# Design review: a nanobody against YtxJ

The target is the bacillithiol system redox-active protein YtxJ from Bacteroidota.

Target sequence: MDWNYINQLSELEAAIKLSEDKPVLLFKHSTRCSISTGALSRLERKWETETGKKVTPYFLDLIRYRQLSDAIAIQTGVQHESPQLIVLHKGKVLYSASHNGIVYDEIIESLHAA

Starting nanobody, numbered sequentially along the chain: ELQLVESGGGLVQAGGSLTVSCAASGDISSVFKMGWSRQAPGKERELVAEIYADGGTRYADTVKGRFTISRDNAKNTLYLQMNSLKPEDTAMYYCAAIQLYLFKSDADHWGQGTQVTVSG

The predicted pose of the binder on its target:
Amino acid sequence: MDWNYINQLSELEAAIKLSEDKPVLLFKHSTRCSISTGALSRLERKWETETGKKVTPYFLDLIRYRQLSDAIAIQTGVQHESPQLIVLHKGKVLYSASHNGIVYDEIIESLHAA
Amino acid sequence: ELQLVESGGGLVQAGGSLTVSCAASGDISSVFKMGWSRQAPGKERELVAEIYADGGTRYADTVKGRFTISRDNAKNTLYLQMNSLKPEDTAMYYCAAIQLYLFKSDADHWGQGTQVTVSG
């Protein structure tokens, strides 16, 4: 996977705007949390090149960027959790899951929904 | 309900400096993005400068290096310091506050504007 990193609010805004055209995946990660590391590892093992053509993956480090977490919750209406994965497209949250509920096959299924 | 009032506009000679201010009626510390736009006669409104809640800034290429946006959260005031002014900077300058919600901004909050005229 080739992650795009979001480290500031201007980059979050850009990702949200791009989601009007192509689905974006926001992965909120805590580098000090084994559950976050496990979720990341499972996602990376299953990720295929064709997946990157259908959705753009963004990585957010929650330890450094609390303000980003607050902004995402406000912008999406999804209550903050960590780790958390949110898929956005055309004004909608297509998928949201947290902790061990983050499942690659469910993410892929959400991309097929209109 | 957030109200914005610009001030500090006026006539200035080319090469001069001017600071315009934007007073807000409420707390601006958590507003997602604030900024300055300008509109010259017969032209479309254009973005000049933006500042995000996290302090990040962006500038139009035409003003980069000459203009500085800043804010004072304690005073609920946004500033634009304009240096090395040129006649083409002549415009009505508008303050805006944007509380972006996913895929649809709420109504943008705009001031009435303050006129900046640069004589060459």
């Amino acid at each position: 996977m080739d992650w795009n990193y979001i480290n500031q609010l201007s980059e979050l805004e850009a990702a949200i705007k791009l989601s009007e055209d192509k689905p974006v995946l926001l992965f909120k990660h805590s580098t000090r949390c084994s559950i976050s590391t496990g979720a990341l590892s499972r996602l990376e093992r299953k990720w295929e090149t064709e997946t990157g053509k259908k959705v753009t993956p963004y990585f957010l480090d929650l330890i450094r960027y609390r303000q980003l977490s607050d902004a995402i919750a406000i912008q999406t209406g999804v209550q903050h959790e960590s780790p958390q994965l949110i898929v956005l497209h055309k004004g909608k949250v297509l998928y949201s899951a947290s902790h061990n509920g983050i499942v690659y096959d469910e993410i892929i299924e959400s991309l097929h929904a209109a | 309900e957030l109200q914005l009032v610009e001030s500090g506009g006026g006539l200035v000679q080319a090469g001069g400096s001017l600071t315009v201010s934007c007073a807000a009626s409420g707390d601006i510390s958590s507003v997602f993005k604030m900024g300055w736009s300008r509109q010259a006669p017969g032209k479309e409104r254009e973005l000049v400068a933006e500042i995000y809640a996290d302090g990040g800034t962006r500038y139009a290429d035409t003003v980069k290096g000459r203009f500085t946006i800043s804010r004072d959260n304690a005073k609920n005031t946004l500033y634009l310091q304009m240096n090395s002014l040129k006649p083409e900077d002549t415009a009505m300058y508008y303050c805006a506050a944007i509380q972006l919600y996913l895929f649809k901004s709420d109504a943008d909050h705009w001031g009435q504007g303050t006129q900046v005229t640069v004589s060459g």

All structures and binding effects described here are computed predictions, not measurements.

## 1. L102M

Binder L102, in CDR3, rests against target Q75, T76 and L88 and makes a backbone hydrogen bond to Q75. The predicted verdict on L102M is that it is inconsequential, so the starting sequence remains the working design.

Methionine keeps those neighbours and also reaches target I16 and G91, but binder positions 100 and 102 lose their backbone hydrogen bonds to Q75. The wider packing may roughly offset the lost bonds.

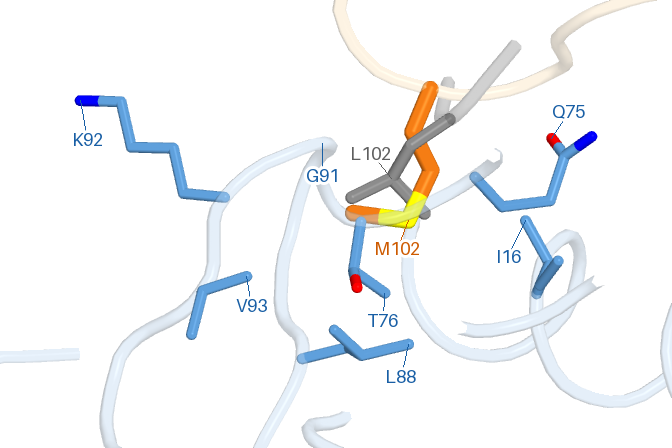
L102M near target I16, Q75, T76, L88 and G91, with the old side chain gray, the new one orange and target residues blue. These views use one predicted model apiece and draw its polar contacts as dashes; the text goes by what most predictions agree on, which may be fewer bonds.

## 2. D54S

Binder D54, in CDR2, lies against target L9 and hydrogen-bonds to its backbone. Predicted affinity for the D54S mutant drops sharply, and the working design keeps aspartate.

The mutant has no reliable modelled placement on the target. A carboxylate is a strong acceptor for a backbone NH, and the shorter, neutral serine may be unable to stand in for it.

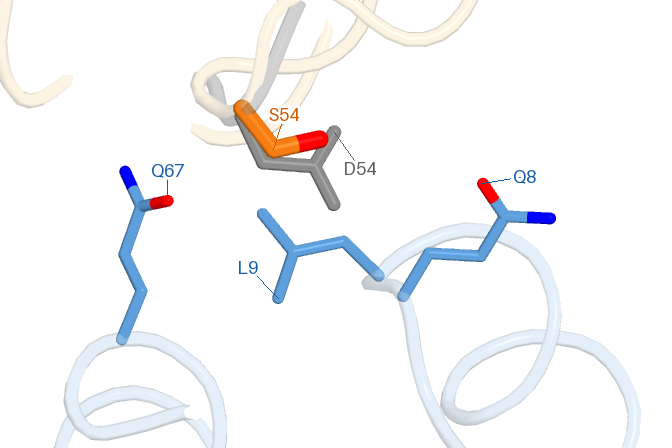
D54S overlaid on the earlier design's pose, with target Q8, L9 and Q67.

## 3. F32H

Binder F32, in CDR1, sits against L9 and E13 on a target helix. With F32H in place, binding is expected to fall far below that of the working design, so F32 stays.

No dependable complex emerges to show new contacts. Histidine keeps a flat ring but is smaller and more polar, which probably suits the hydrophobic surface of target L9 poorly.

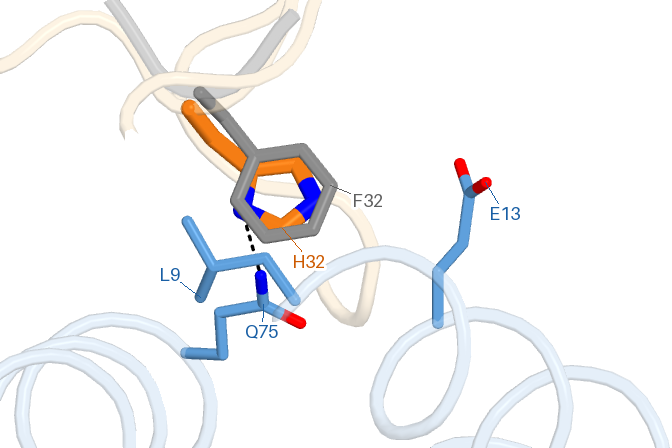
F32H beside target L9, E13 and Q75.

## 4. D54N

D54N puts an amide in place of the binder carboxylate that bonds to the backbone of target L9. This mutant is predicted to be a much weaker binder than the working design and is set aside.

Its position on the target is uncertain. Asparagine is close to aspartate in size and can still accept a hydrogen bond, so the loss suggests that the negative charge matters.

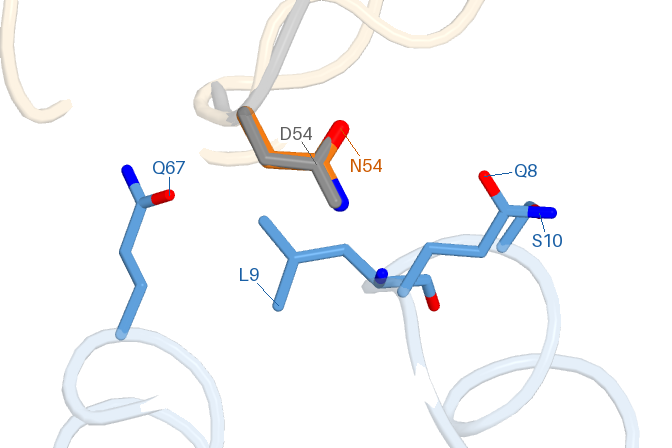
D54N overlaid on the earlier design's pose, with target Q8, L9, S10 and Q67.

## 5. A53Y

Binder A53, in CDR2, makes a backbone hydrogen bond to target Q67. Next to the working design, the A53Y mutant is predicted to bind far worse, and alanine is retained.

The mutant cannot be placed with confidence. Although the bond uses the main chain, a bulky ring could keep the loop from coming close enough to form it.

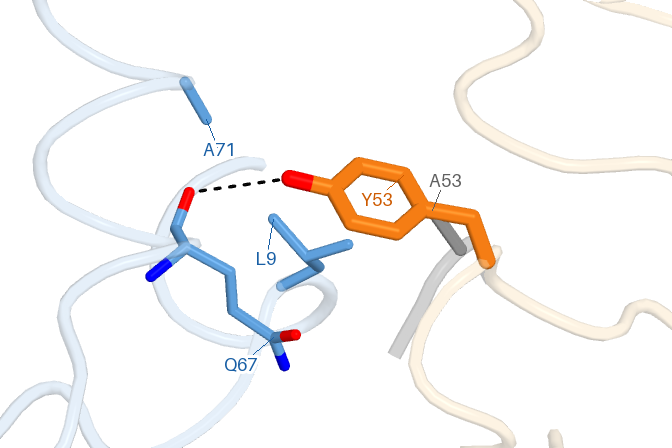
A53Y beside target L9, Q67 and A71.

## 6. L100K

Binder L100, in CDR3, contacts target E13 and Q75 and has a backbone hydrogen bond to Q75. The computed verdict on L100K is beneficial, and the mutation enters the working design.

The lysine only grazes target I74 and Q75, but its neighbours rearrange. Binder Q99 gains a backbone hydrogen bond to Q75, binder Y101 trades target I74 for E13 and I16, and binder F103 leaves target S19 and E20. The benefit may come from this reseating of CDR3, or from positive charge near an acidic surface, though the lysine forms no salt bridge.

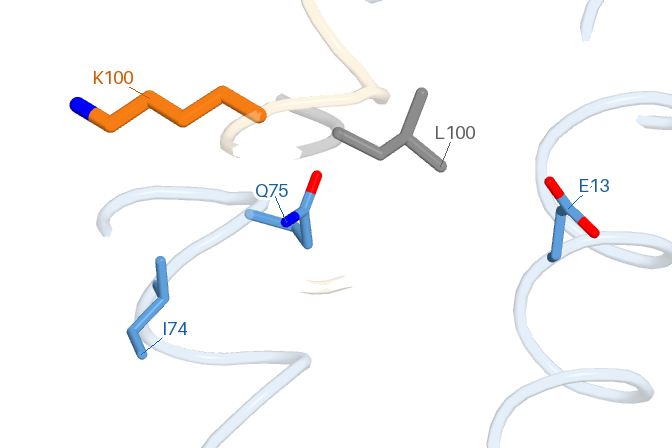
L100K beside target E13, I74 and Q75.

## 7. D54N

D54N now goes into the design carrying K100, where binder D54 still touches target L9 and bonds to its backbone. Predicted affinity falls steeply, and the working design is unchanged.

Again there is no trustworthy bound arrangement. The change in CDR3 apparently does not relieve the need for aspartate in CDR2.

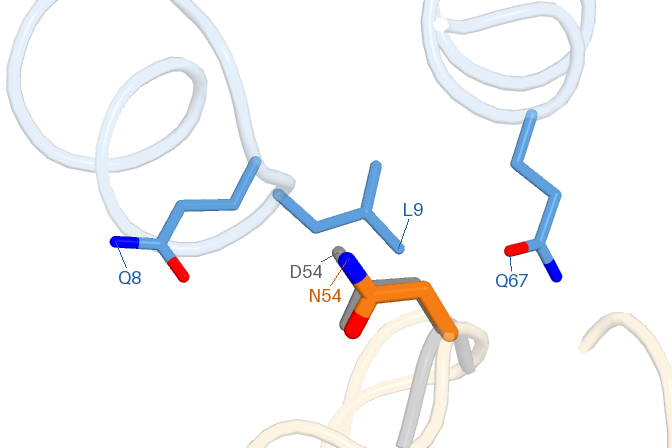
D54N overlaid on the earlier design's pose, with target Q8, L9 and Q67.

## 8. F32Y

F32Y adds a hydroxyl to the binder ring that lies against target L9 and E13. Once it is added, binding is expected to decrease greatly relative to the working design, which keeps F32.

The modelled complex is too uncertain for its contacts to be read. The site may lack room for the hydroxyl, or may not repay the cost of stripping water from it.

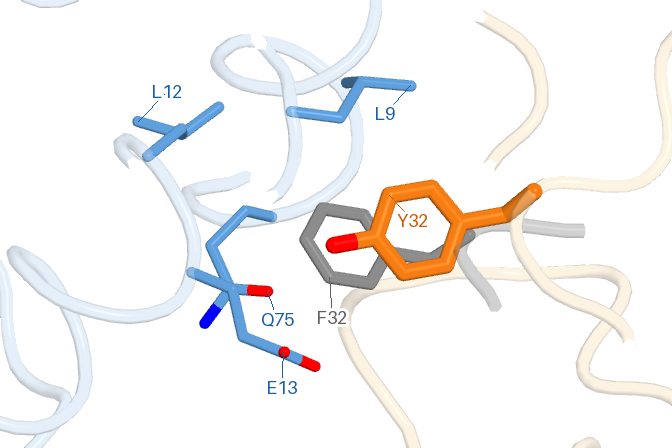
F32Y beside target L9, L12, E13 and Q75.

## 9. S30K

Binder S30, in CDR1, has no lasting contact with the target. The S30K mutant is a stronger predicted binder than the working design, so K30 is carried forward with K100.

Lysine brushes target D70 and I74, and binder F32 gains packing against A71 on the same target helix. The longer side chain may help CDR1 settle there, perhaps through loose attraction to the acidic D70.

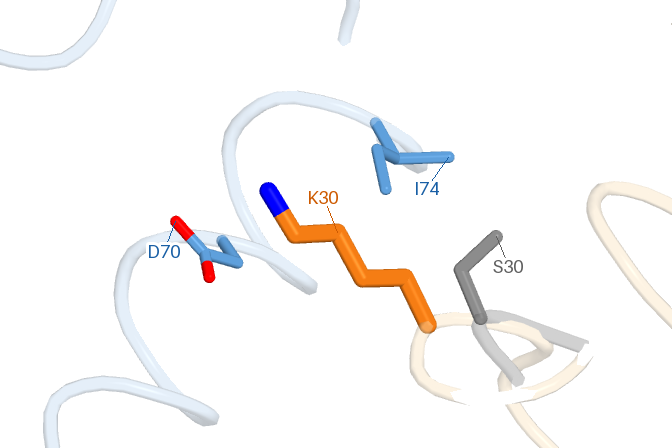
S30K beside target D70 and I74.

## 10. D54S

With both lysines present, D54S shortens the binder side chain that bonds to the backbone of target L9. Compared with the working design, this mutant is expected to bind much worse and is not kept.

As before, serine yields no convincing complex. The added CDR1 contacts do not seem to compensate for losing the carboxylate.

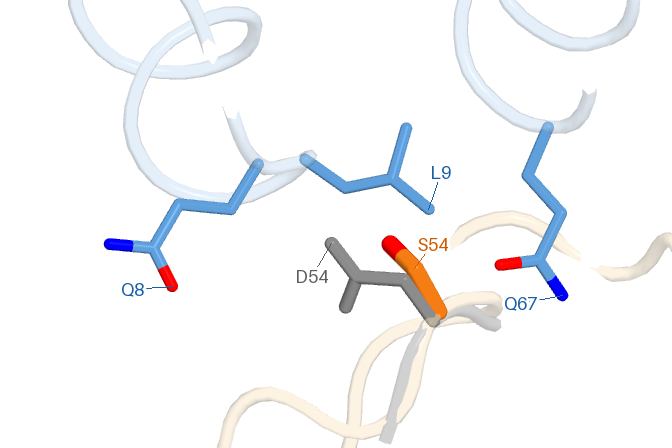
D54S overlaid on the earlier design's pose, with target Q8, L9 and Q67.

## 11. F32I

Binder F32 now spans two target helices, touching L9 and E13 on one and A71 and Q75 on the other. F32I is predicted to be detrimental, and phenylalanine stays.

Of those partners, isoleucine retains only A71. Hydrophobicity alone therefore seems insufficient: the branched side chain probably lacks the reach and flat surface to meet both helices.

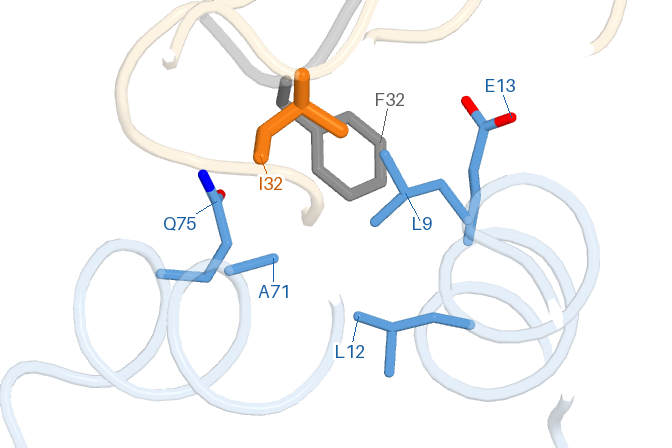
F32I among target L9, L12, E13, A71 and Q75.

## 12. A53K

A53K places a long, charged side chain where the binder backbone bonds to target Q67. With this mutation, binding is expected to drop far below that of the working design, which retains A53.

No clear binding mode is found. Lysine and tyrosine differ in chemistry but are both much larger than alanine, which points to limited space at this position.

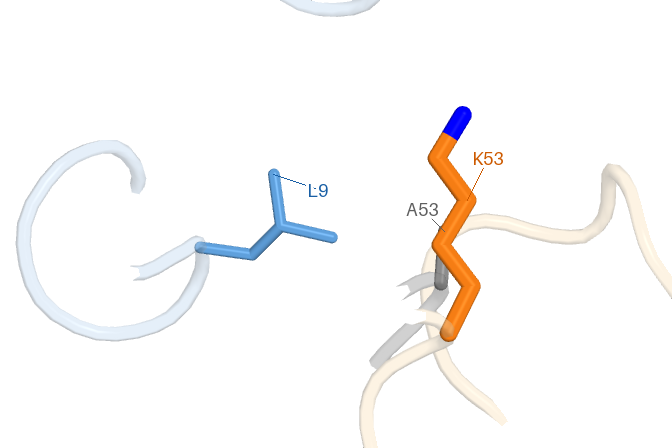
A53K beside target L9.

## 13. D54F

Binder D54 both touches target L9 and bonds to its backbone, and D54F replaces it with a hydrophobic ring. Once the ring is introduced, binding is expected to decrease sharply, so the working design stands.

The mutant's placement is unresolved. Phenylalanine could in principle pack against leucine, but its side chain cannot make the hydrogen bond, which is probably the more valuable interaction.

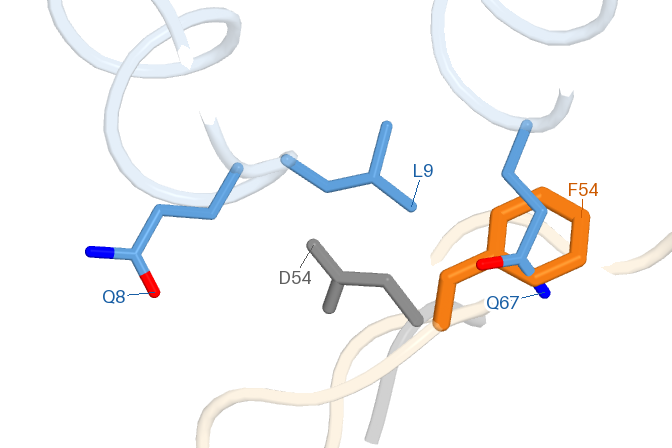
D54F overlaid on the earlier design's pose, with target Q8, L9 and Q67.

## 14. F32Y

F32Y is now made alongside K30, with binder F32 touching target L9, E13, A71 and Q75. As a variant of the working design, it is predicted to be a far weaker binder and is set aside.

This time the contacts can be read. Tyrosine stays against target L9 and hydrogen-bonds to E13, but gives up A71 and Q75. Binder Q99 also loses its backbone bond to target Q75, and binder F103 loses contact with target T76. The new hydrogen bond seems a poor trade for a looser hold on the helix carrying Q75.

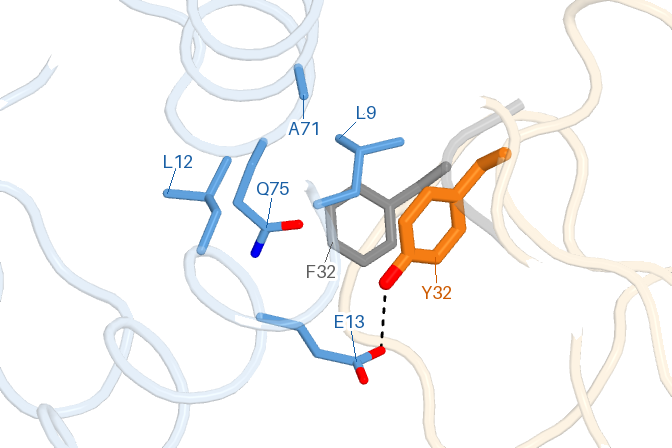
F32Y among target L9, L12, E13, A71 and Q75.

## 15. D54Y

D54Y brings a ring with a hydroxyl to the binder position that bonds to the backbone of target L9. Next to the working design, the mutant is modelled as binding far worse, and D54 remains.

There is no credible complex to inspect. Tyrosine can form hydrogen bonds, but its hydroxyl is neutral and probably lies too far out to reproduce the aspartate geometry.

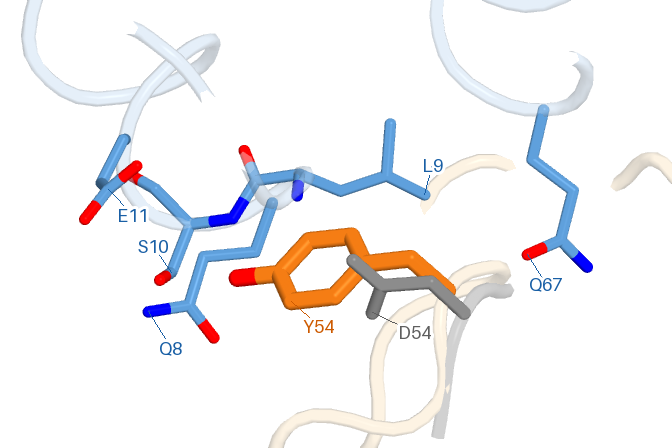
D54Y overlaid on the earlier design's pose, with target Q8, L9, S10, E11 and Q67.

## 16. D54T

D54T swaps the binder aspartate at target L9 for a small, branched alcohol. The computed verdict is strongly detrimental, and the mutation is not adopted.

This mutant also lacks a well-defined bound position. Small polar residues, an amide and aromatic rings all fare badly here, and the simplest shared explanation is the missing carboxylate.

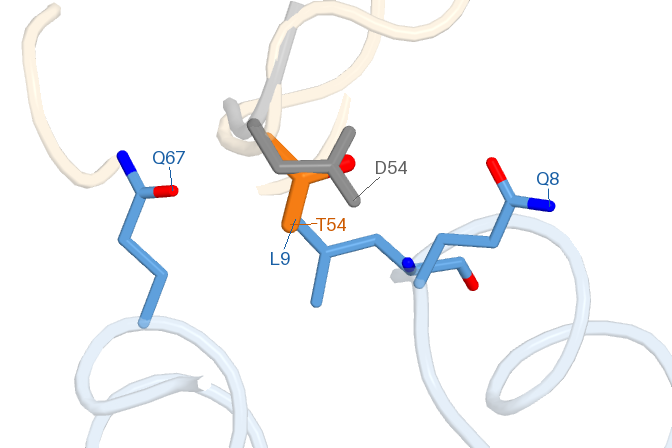
D54T overlaid on the earlier design's pose, with target Q8, L9 and Q67.

## 17. Y101V

In the working design, binder Y101 in CDR3 hydrogen-bonds to target E13. Predicted affinity for the Y101V mutant goes up, and V101 joins K30 and K100.

Valine gives up that bond, nestles against target I16 and makes a backbone hydrogen bond to target Q75, while binder F103 loses contact with target T76. A compact hydrophobic side chain may seat the loop better. The lost bond is perhaps cheap because E13 has other polar partners in binder K33 and Y52.

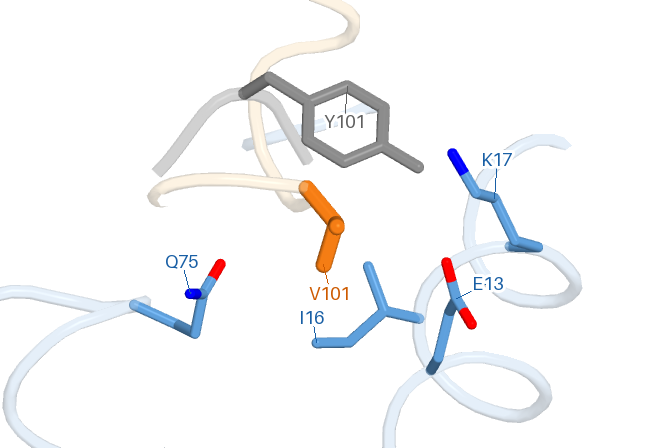
Y101V beside target E13, I16, K17 and Q75.

## 18. K104S

Binder K104, in CDR3, leans against target E20. With K104S, binding is expected to stay about level with the working design, which keeps the lysine.

Serine makes no persistent target contact. Despite the opposite charges, the original pairing seems to contribute little, possibly because it is exposed to water.

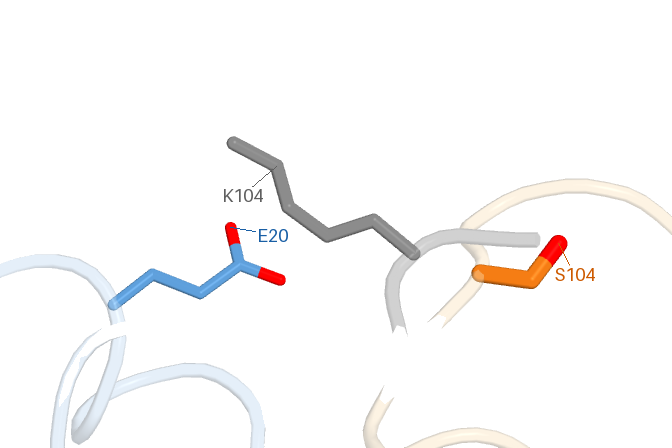
K104S beside target E20.

## 19. R58N

Binder R58, in CDR2, makes only glancing contact with target E13. The R58N mutant is predicted to be about as effective a binder as the working design, and R58 is left in place.

Asparagine does not engage the target consistently. The unchanged outcome suggests that this position is peripheral to the interface.

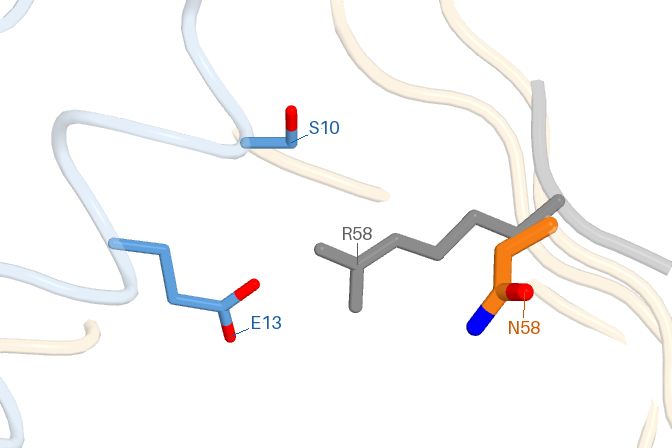
R58N beside target S10 and E13.

## The final design and what the target favors

The best design overall carries S30K, L100K and Y101V. It is predicted to bind far better than the starting nanobody, with moderate confidence in the modelled interface.

Final sequence: ELQLVESGGGLVQAGGSLTVSCAASGDISKVFKMGWSRQAPGKERELVAEIYADGGTRYADTVKGRFTISRDNAKNTLYLQMNSLKPEDTAMYYCAAIQKVLFKSDADHWGQGTQVTVSG

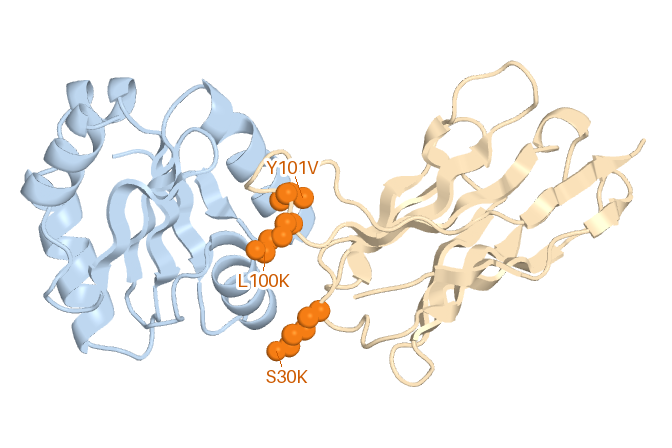
The whole final complex, with the target pale blue, the binder pale orange and the side chains that differ from the start as orange spheres.

The predictions favor a binder that spans two target helices, one carrying L9, E13 and I16 and the other Q67, A71 and Q75. The most demanding binder positions tested are 32, 53 and 54. They call for phenylalanine at 32 to bridge the helices, a small alanine at 53 where the backbone meets target Q67, and aspartate at 54 to bond to the backbone of target L9. Binder K33 and Y52 hold target E13 through a salt bridge and a hydrogen bond respectively, although no mutant tests them.

In CDR3, the predictions favor backbone hydrogen bonds from binder Q99, V101 and L102 to target Q75. These go with a compact hydrophobic residue at 101 against target I16, and a leucine at 102 against target T76 and L88, where methionine does about as well in the starting design. Lysine is favored at binder positions 30 and 100, while the positive charges at 58 and 104 each appear dispensable.

The predictions argue against replacing binder D54, putting a large side chain at 53, or exchanging F32 for a more polar ring or a branched aliphatic residue.